Mutating a nanobody against a DUF7673 domain

The surface this nanobody covers is a patch of helices and loops, mixing aromatic, aliphatic and acidic side chains, on a DUF7673 domain-containing protein from Xanthomonadaceae.

Target sequence: MNEKTKAALERLLAVAGYDSGQSRRVTDFLLSWWNAESCGKFDPTDMWGLDGDIRVDVVTVLIFIASHQTYPDTLGYGREFERLVAEWRPHLVNKY

Starting binder sequence: EVQLVESGGGLVQAGGSLRLSCVASGITSNFGRMAWYRQPPGNERDWVATIFTGMSIYADSVKGRFTVSRDNAKNTLYLQMNSLEPEDTATYYCWDGYNNIWGQGTLVTVSS

Folding the sequences together gives this model.
């Protein structure tokens, strides 16, 4: 993964760490990469609700996903993506 | 290379329990994200449960009845299935999310 793509992914992870409508949309994108069936799919029209620079970062990461068959935890982002699941998909976690 | 072998499937009466095992062999340097999926006869493969480093998540249909766990010393992923229903009948597949590797599956048949 080149430095441009890595920087784009890390900016998206930072956006997902806030509590905004853009944070939700970016999280939906990132989690759909990790496991769409368990954590939800991404609606491409959600990009209409993103600032232009964030939208470009989504496209940069999407191009990487399309050209590489690898997951974010394999790339070393497992902890960051687990945090997204805990924050944005708490209903999937067993509360017993 | 990493290989996954599921076992523990079989025929069980509704209301019964089974424990599935998935043994990982080969180079298994990371046991972060692993999961169970199932494919009912004639249907698409459905997600069942995922285990991460610090938590587990479940499909609504199995939540409260199924428990995913692992023993890192044995490189083994488990699925404890309780209160089984006929709709749980499927081939169950183990998946290693780190390496994107699938097992061959183990058949579970739940009779009424």

All structures are computed, and each mutation's effect is inferred from the modelled interface, not measured. Each step is compared with the parent sequence, the best design up to that point. Numbering is sequential along each chain and follows no antibody scheme.

Step 1. In the binder's CDR2 loop, T53 hydrogen-bonds to target E82 through both backbone and side chain. For binding, is T53F one to keep or toss?

Prediction: Toss; binding worsens. The model cannot place the binder reliably. Phenylalanine lacks threonine's hydroxyl, which may matter in this arrangement of the loop.

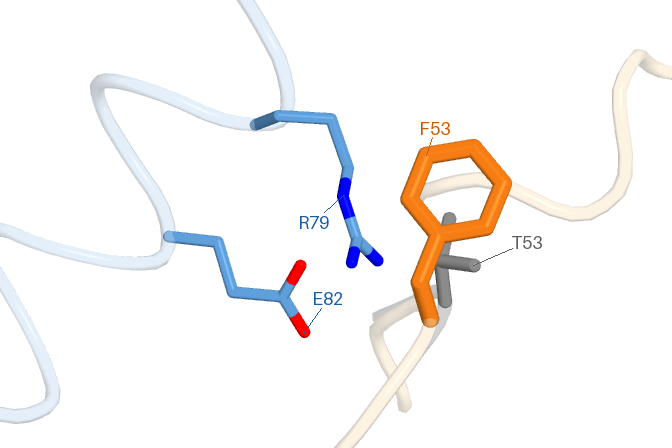
T53F beside target R79 and E82, with the old side chain gray, the new one orange and target residues blue. The close-ups each come from a single predicted structure, whose polar contacts are dashed; the text follows the consensus of the predictions, so the two can differ.

Step 2. Binder T53 bonds to target E82, binder M55 lies against target E82, V85, A86 and V93, and binder Y98 contacts target T74. What would you expect from T53R+M55I+Y98K?

Prediction: Expect weaker binding, likely. No dependable complex emerges, and the loss cannot be assigned to any one mutation.

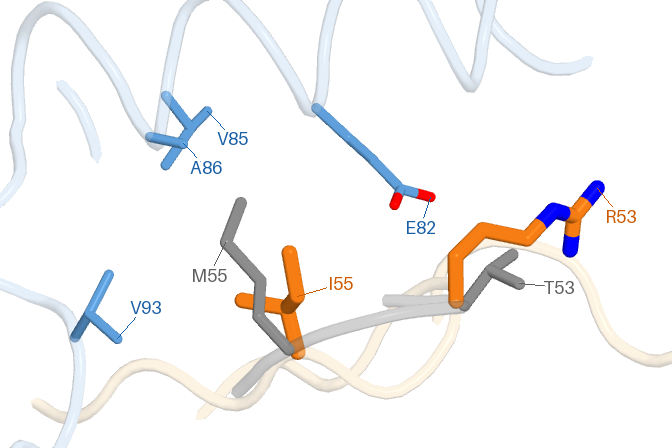
M55I and T53R, overlaid on the parent's pose, with target E82, V85, A86 and V93.

Step 3. Binder F52 rests against target W34 and E82. Is the binder worse after F52R than the parent sequence is?

Prediction: Yes, it binds worse. Its placement becomes uncertain. Despite the nearby acid, a long, charged side chain may fit poorly beside the target's tryptophan.

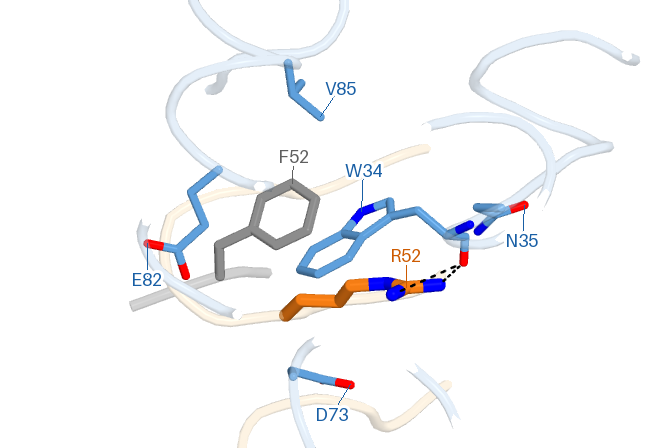
F52R with target W34, N35, D73, E82 and V85.

Step 4. In CDR1, binder R33 forms a salt bridge with target D73, lies against target W34 and hydrogen-bonds to its backbone. In CDR3, binder G97 only grazes target Y71 and T74. Does R33H+G97A make the binder stickier?

Prediction: No, less sticky. The model finds no convincing arrangement. Shorter, mostly neutral histidine probably forfeits the salt bridge, though the alanine may also contribute.

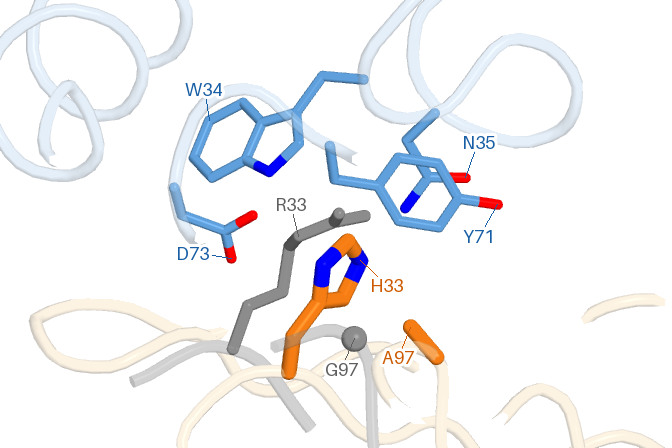
R33H+G97A with target W34, N35, Y71 and D73.

Step 5. Binder G54 makes a backbone hydrogen bond to target E82. Is the effect of G54N on affinity positive, negative or null?

Prediction: Positive. Asparagine keeps that bond and adds one from its side chain to the same glutamate, a plausible source of the gain. Binder R33 also meets target Y71, while binder Y98 loses its bond to target T74. G54N joins the parent sequence.

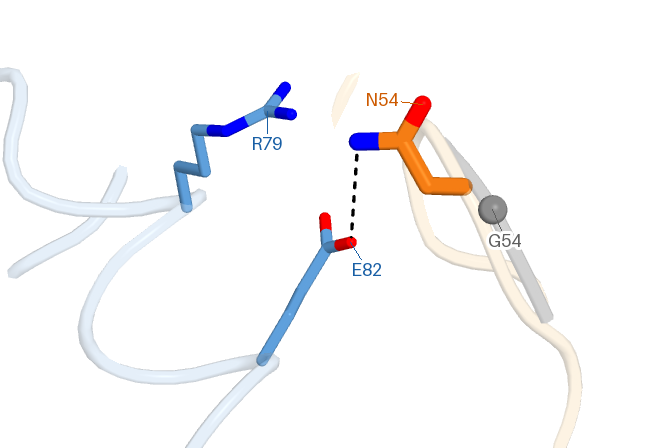
G54N with target R79 and E82.

Step 6. Binder T53 now holds target E82 by its backbone alone, binder M55 still covers target E82, V85, A86 and V93, and binder Y98 leans on target T74. On this parent, is T53R+M55I+Y98K one to keep or toss?

Prediction: Toss; binding worsens sharply. Asparagine at binder position 54 does not rescue this combination, and there is no trustworthy structure to explain why.

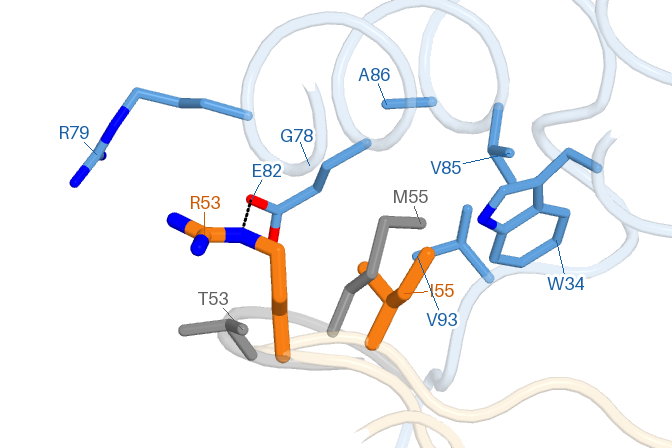
M55I and T53R with target W34, R79, E82, V85 and V93.

Step 7. Binder S56 skims target L92 and V93, while binder I57 sits against both. What would you expect from S56V+I57V?

Prediction: Expect much weaker binding, likely. The binder has no clear placement. Shortening isoleucine may loosen a hydrophobic contact, but the two effects cannot be separated.

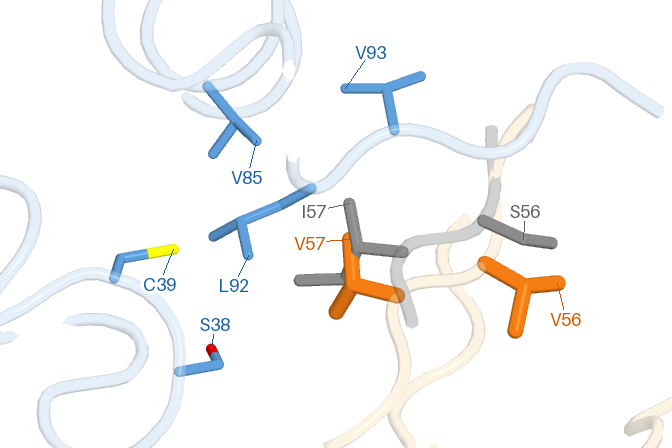
S56V+I57V with target S38, C39, V85, L92 and V93.

Step 8. Binder F52 contacts target W34, N35 and E82, and binder Y98 rests on target T74. Is the binder worse after F52G+Y98V?

Prediction: No, it binds far better. The binder shifts, and the backbones of its G52 and S56 bond to target Y96 and N94, respectively. Binder M55 reaches target W34, binder V98 only brushes target D73 and T74, and binder N54 loses its bonds to target E82. Removing the ring at position 52 may let CDR2 settle along the target's C-terminal tail, although neither mutation is tested alone. Both are carried forward.

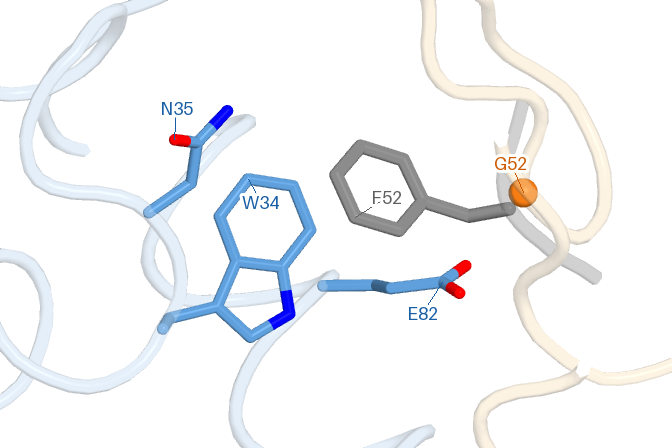
F52G with target W34, N35 and E82.

Step 9. Binder R33 grips target W34 and D73, while binder N54 lightly touches target N94, K95 and Y96. Does R33H+N54F make the binder stickier?

Prediction: No, far less sticky. Histidine hydrogen-bonds to target W34 and D73 but makes no salt bridge, and phenylalanine meets target R79. The binder moves, breaking the backbone pairing of its S56 with target N94. Either loss could contribute.

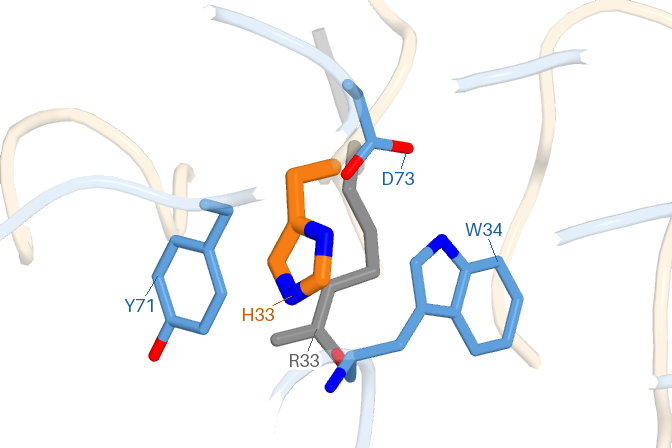
R33H with target W34, Y71 and D73, the parent overlaid on the variant's pose.

Step 10. Binder S56 pairs backbone to backbone with target N94. Is the effect of S56G on affinity positive, negative or null?

Prediction: Strongly negative. The binder repositions, the pairing disappears, and glycine merely grazes target L92 and V93. Glycine has the backbone atoms these bonds need, so its extra flexibility is the likelier cause.

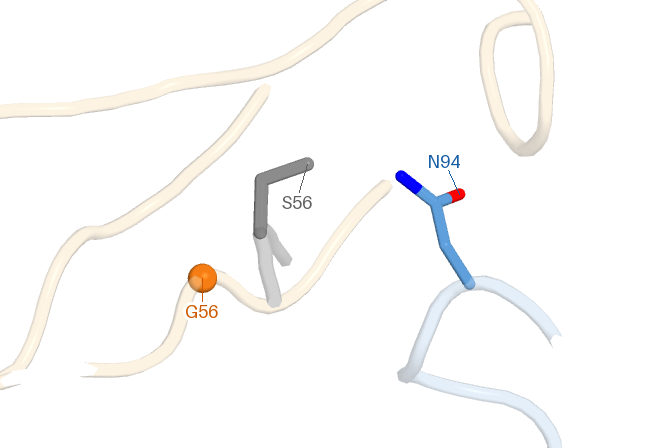
S56G with target N94.

Step 11. Binder R33 bonds to the backbone of target W34 and pairs its charge with target D73. Should R33Y be kept or tossed?

Prediction: Toss; binding worsens greatly. No credible complex forms in the model. This lone mutation suggests that a neutral ring cannot replace arginine's charge and flexible reach.

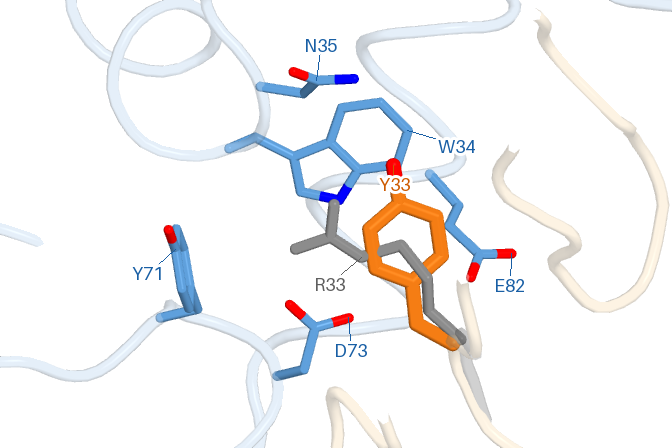
R33Y, overlaid on the parent's pose, with target W34, N35, Y71, D73 and E82.

Step 12. Binder R33 lies against target W34 and D73, and binder I51 against target Y96. What would you expect from R33W+I51N?

Prediction: Expect far weaker binding, probably. The docking is unresolved. Removing a positive charge and a hydrophobic side chain together could weaken both sites.

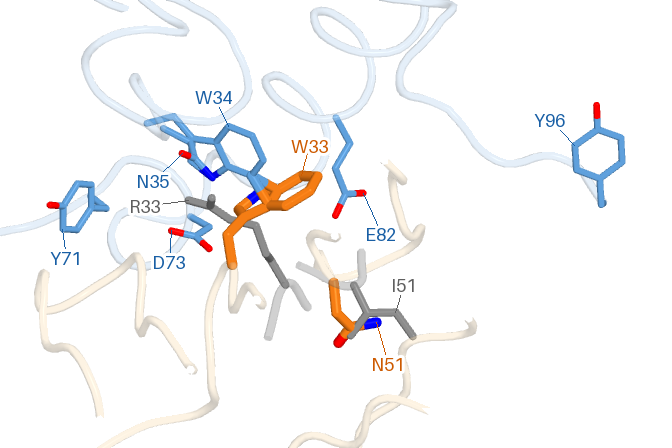
R33W+I51N with target W34, Y71, D73 and Y96.

Step 13. The backbones of binder G52 and G97 bond to target Y96 and T74, respectively. Is the binder worse after G52F+G97A?

Prediction: Yes, it binds much worse. Phenylalanine returns to target W34, N35 and E82, and alanine scarcely reaches target Y71. The binder shifts, regaining its N54 bonds to target E82 but losing its S56 pairing with target N94. This fits the idea that bulk at position 52 keeps CDR2 off the tail, though G97A may share the blame.

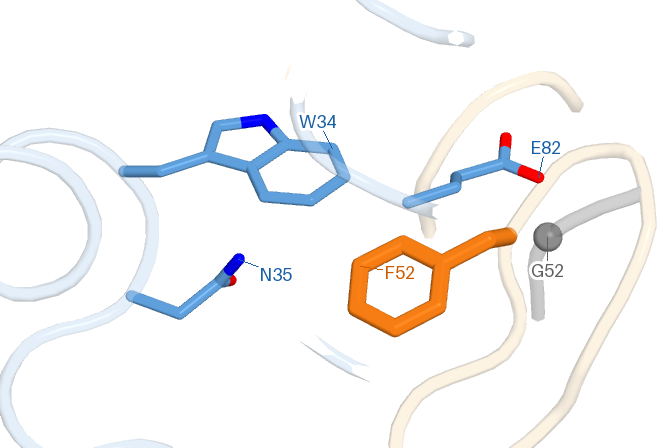
G52F with target W34, N35 and E82.

Step 14. Binder T50 makes only glancing contact with target W34 and N35, and binder G97 pairs with the backbone of target T74. Does T50N+G97F make the binder stickier?

Prediction: No, much less sticky. Asparagine bonds to target N35 and phenylalanine rests on target Y71, but the binder moves and loses its backbone pairings with target T74 and N94. The new contacts apparently do not compensate.

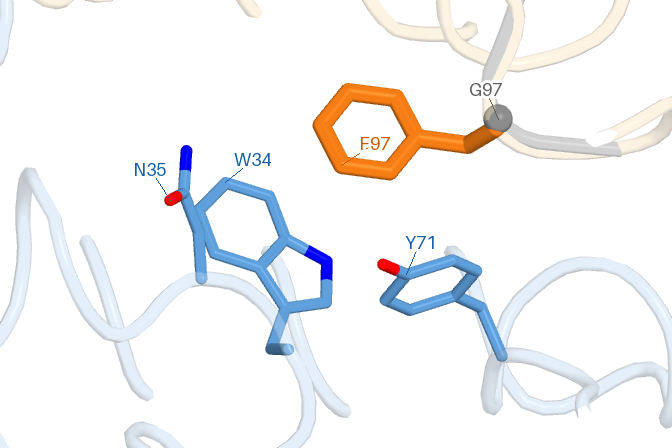
G97F with target W34, N35 and Y71, the parent overlaid on the variant's pose.

Step 15. Binder T53 bonds to target E82 and Y96 through its backbone, and to that glutamate through its hydroxyl too. Binder S56 pairs with target N94. Is the effect of T53F+S56V on affinity positive, negative or null?

Prediction: Positive. Phenylalanine lies across target G78, R79 and E82, and valine preserves the backbone bonds to target N94, although binder M55 leaves target W34. Both mutations appeared in earlier losing variants, so the shifted pose may be what now accommodates the ring and valine's preference for an extended backbone. Both enter the parent sequence.

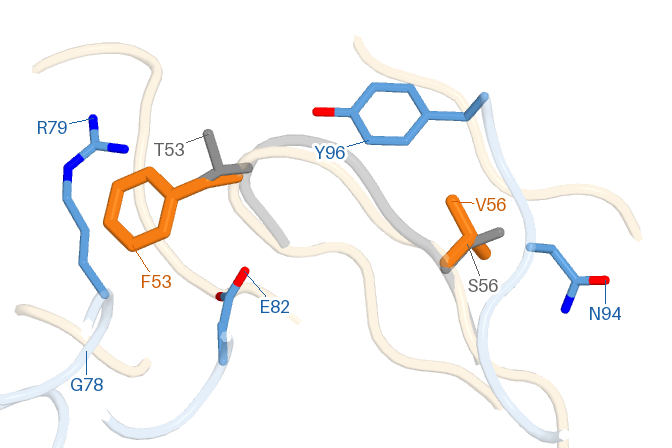
T53F+S56V with target G78, R79, E82, N94 and Y96.

Step 16. Binder F31 has no lasting target contact, binder N54 brushes target E82, N94 and Y96, and binder M55 covers target E82, V85 and V93. Is F31L+N54S+M55F one to keep or toss?

Prediction: Keep; binding improves. Serine pairs backbone to backbone with target Y96, and phenylalanine retains methionine's partners while adding target W34. Leucine makes no stable contact. Longer pairing and fuller hydrophobic packing may explain the gain, though no mutation is isolated. All three are carried forward.

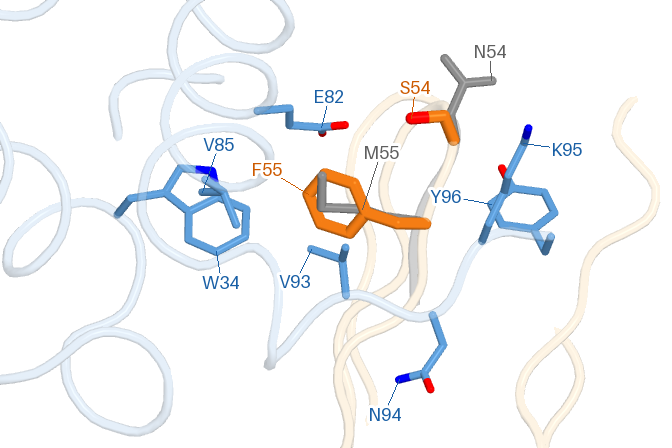
N54S and M55F with target W34, E82, V85, V93 and Y96.

Step 17. Binder G52 bonds to target Y96, binder F53 lies on target R79 and E82, and binder F55 nestles among target W34, E82, V85 and V93. What would you expect from G52F+F53R+F55L?

Prediction: Expect much weaker binding, likely. The model settles on no reliable pose. Crowding at position 52 and the loss of the neighbouring aromatic contacts are both possible causes.

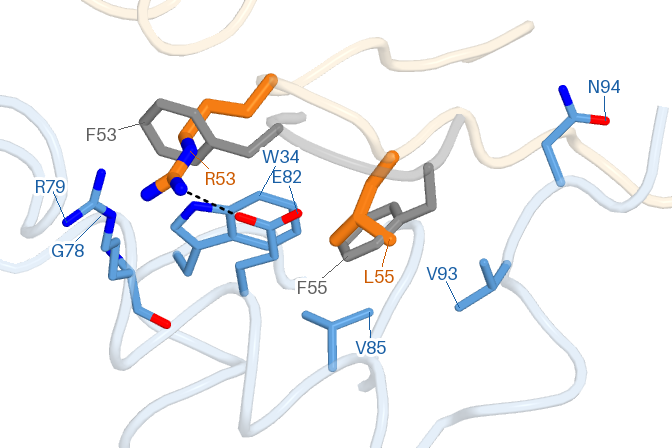
F53R and F55L with target W34, R79, E82, V85 and V93.

The best design comes from step 16. It carries F31L+F52G+T53F+G54S+M55F+S56V+Y98V and is predicted to bind far better than the start, with a confidently modelled interface.

Final binder sequence: EVQLVESGGGLVQAGGSLRLSCVASGITSNLGRMAWYRQPPGNERDWVATIGFSFVIYADSVKGRFTVSRDNAKNTLYLQMNSLEPEDTATYYCWDGVNNIWGQGTLVTVSS

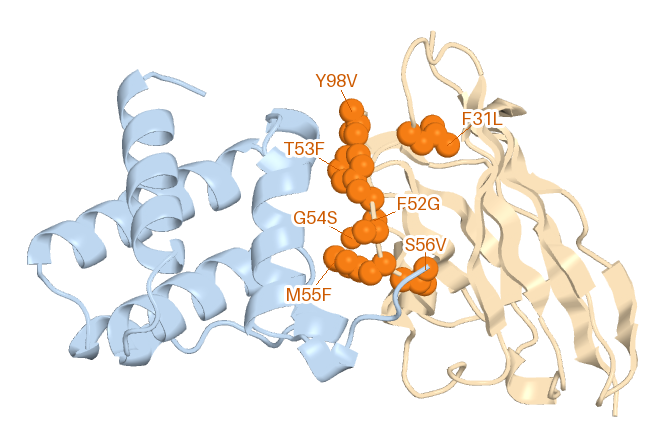
The final complex, with the target pale blue, the binder pale orange and side chains that differ from the start as orange spheres.

Against this target, the predictions favor arginine at binder position 33, bridging to target D73 beside target W34, and a CDR2 backbone that hydrogen-bonds along target N94 and Y96. In the best modelled loop, glycine at 52 appears to make room, while serine at 54 and valine at 56 supply backbone pairing. In that pose, phenylalanine suits binder position 53, against target R79 and E82, and position 55, against target W34, V85 and V93. Binder I51 and I57 add hydrophobic contacts, binder W47 and W95 cover target E37 and Y71, respectively, and binder G97 bonds to target T74.

The predictions disfavor rings at binder position 33, arginine at 52 and glycine at 56. With less certainty, because these mutations come only in combinations, they also disfavor restoring bulk at 52, placing arginine at 53 and adding a side chain at 97.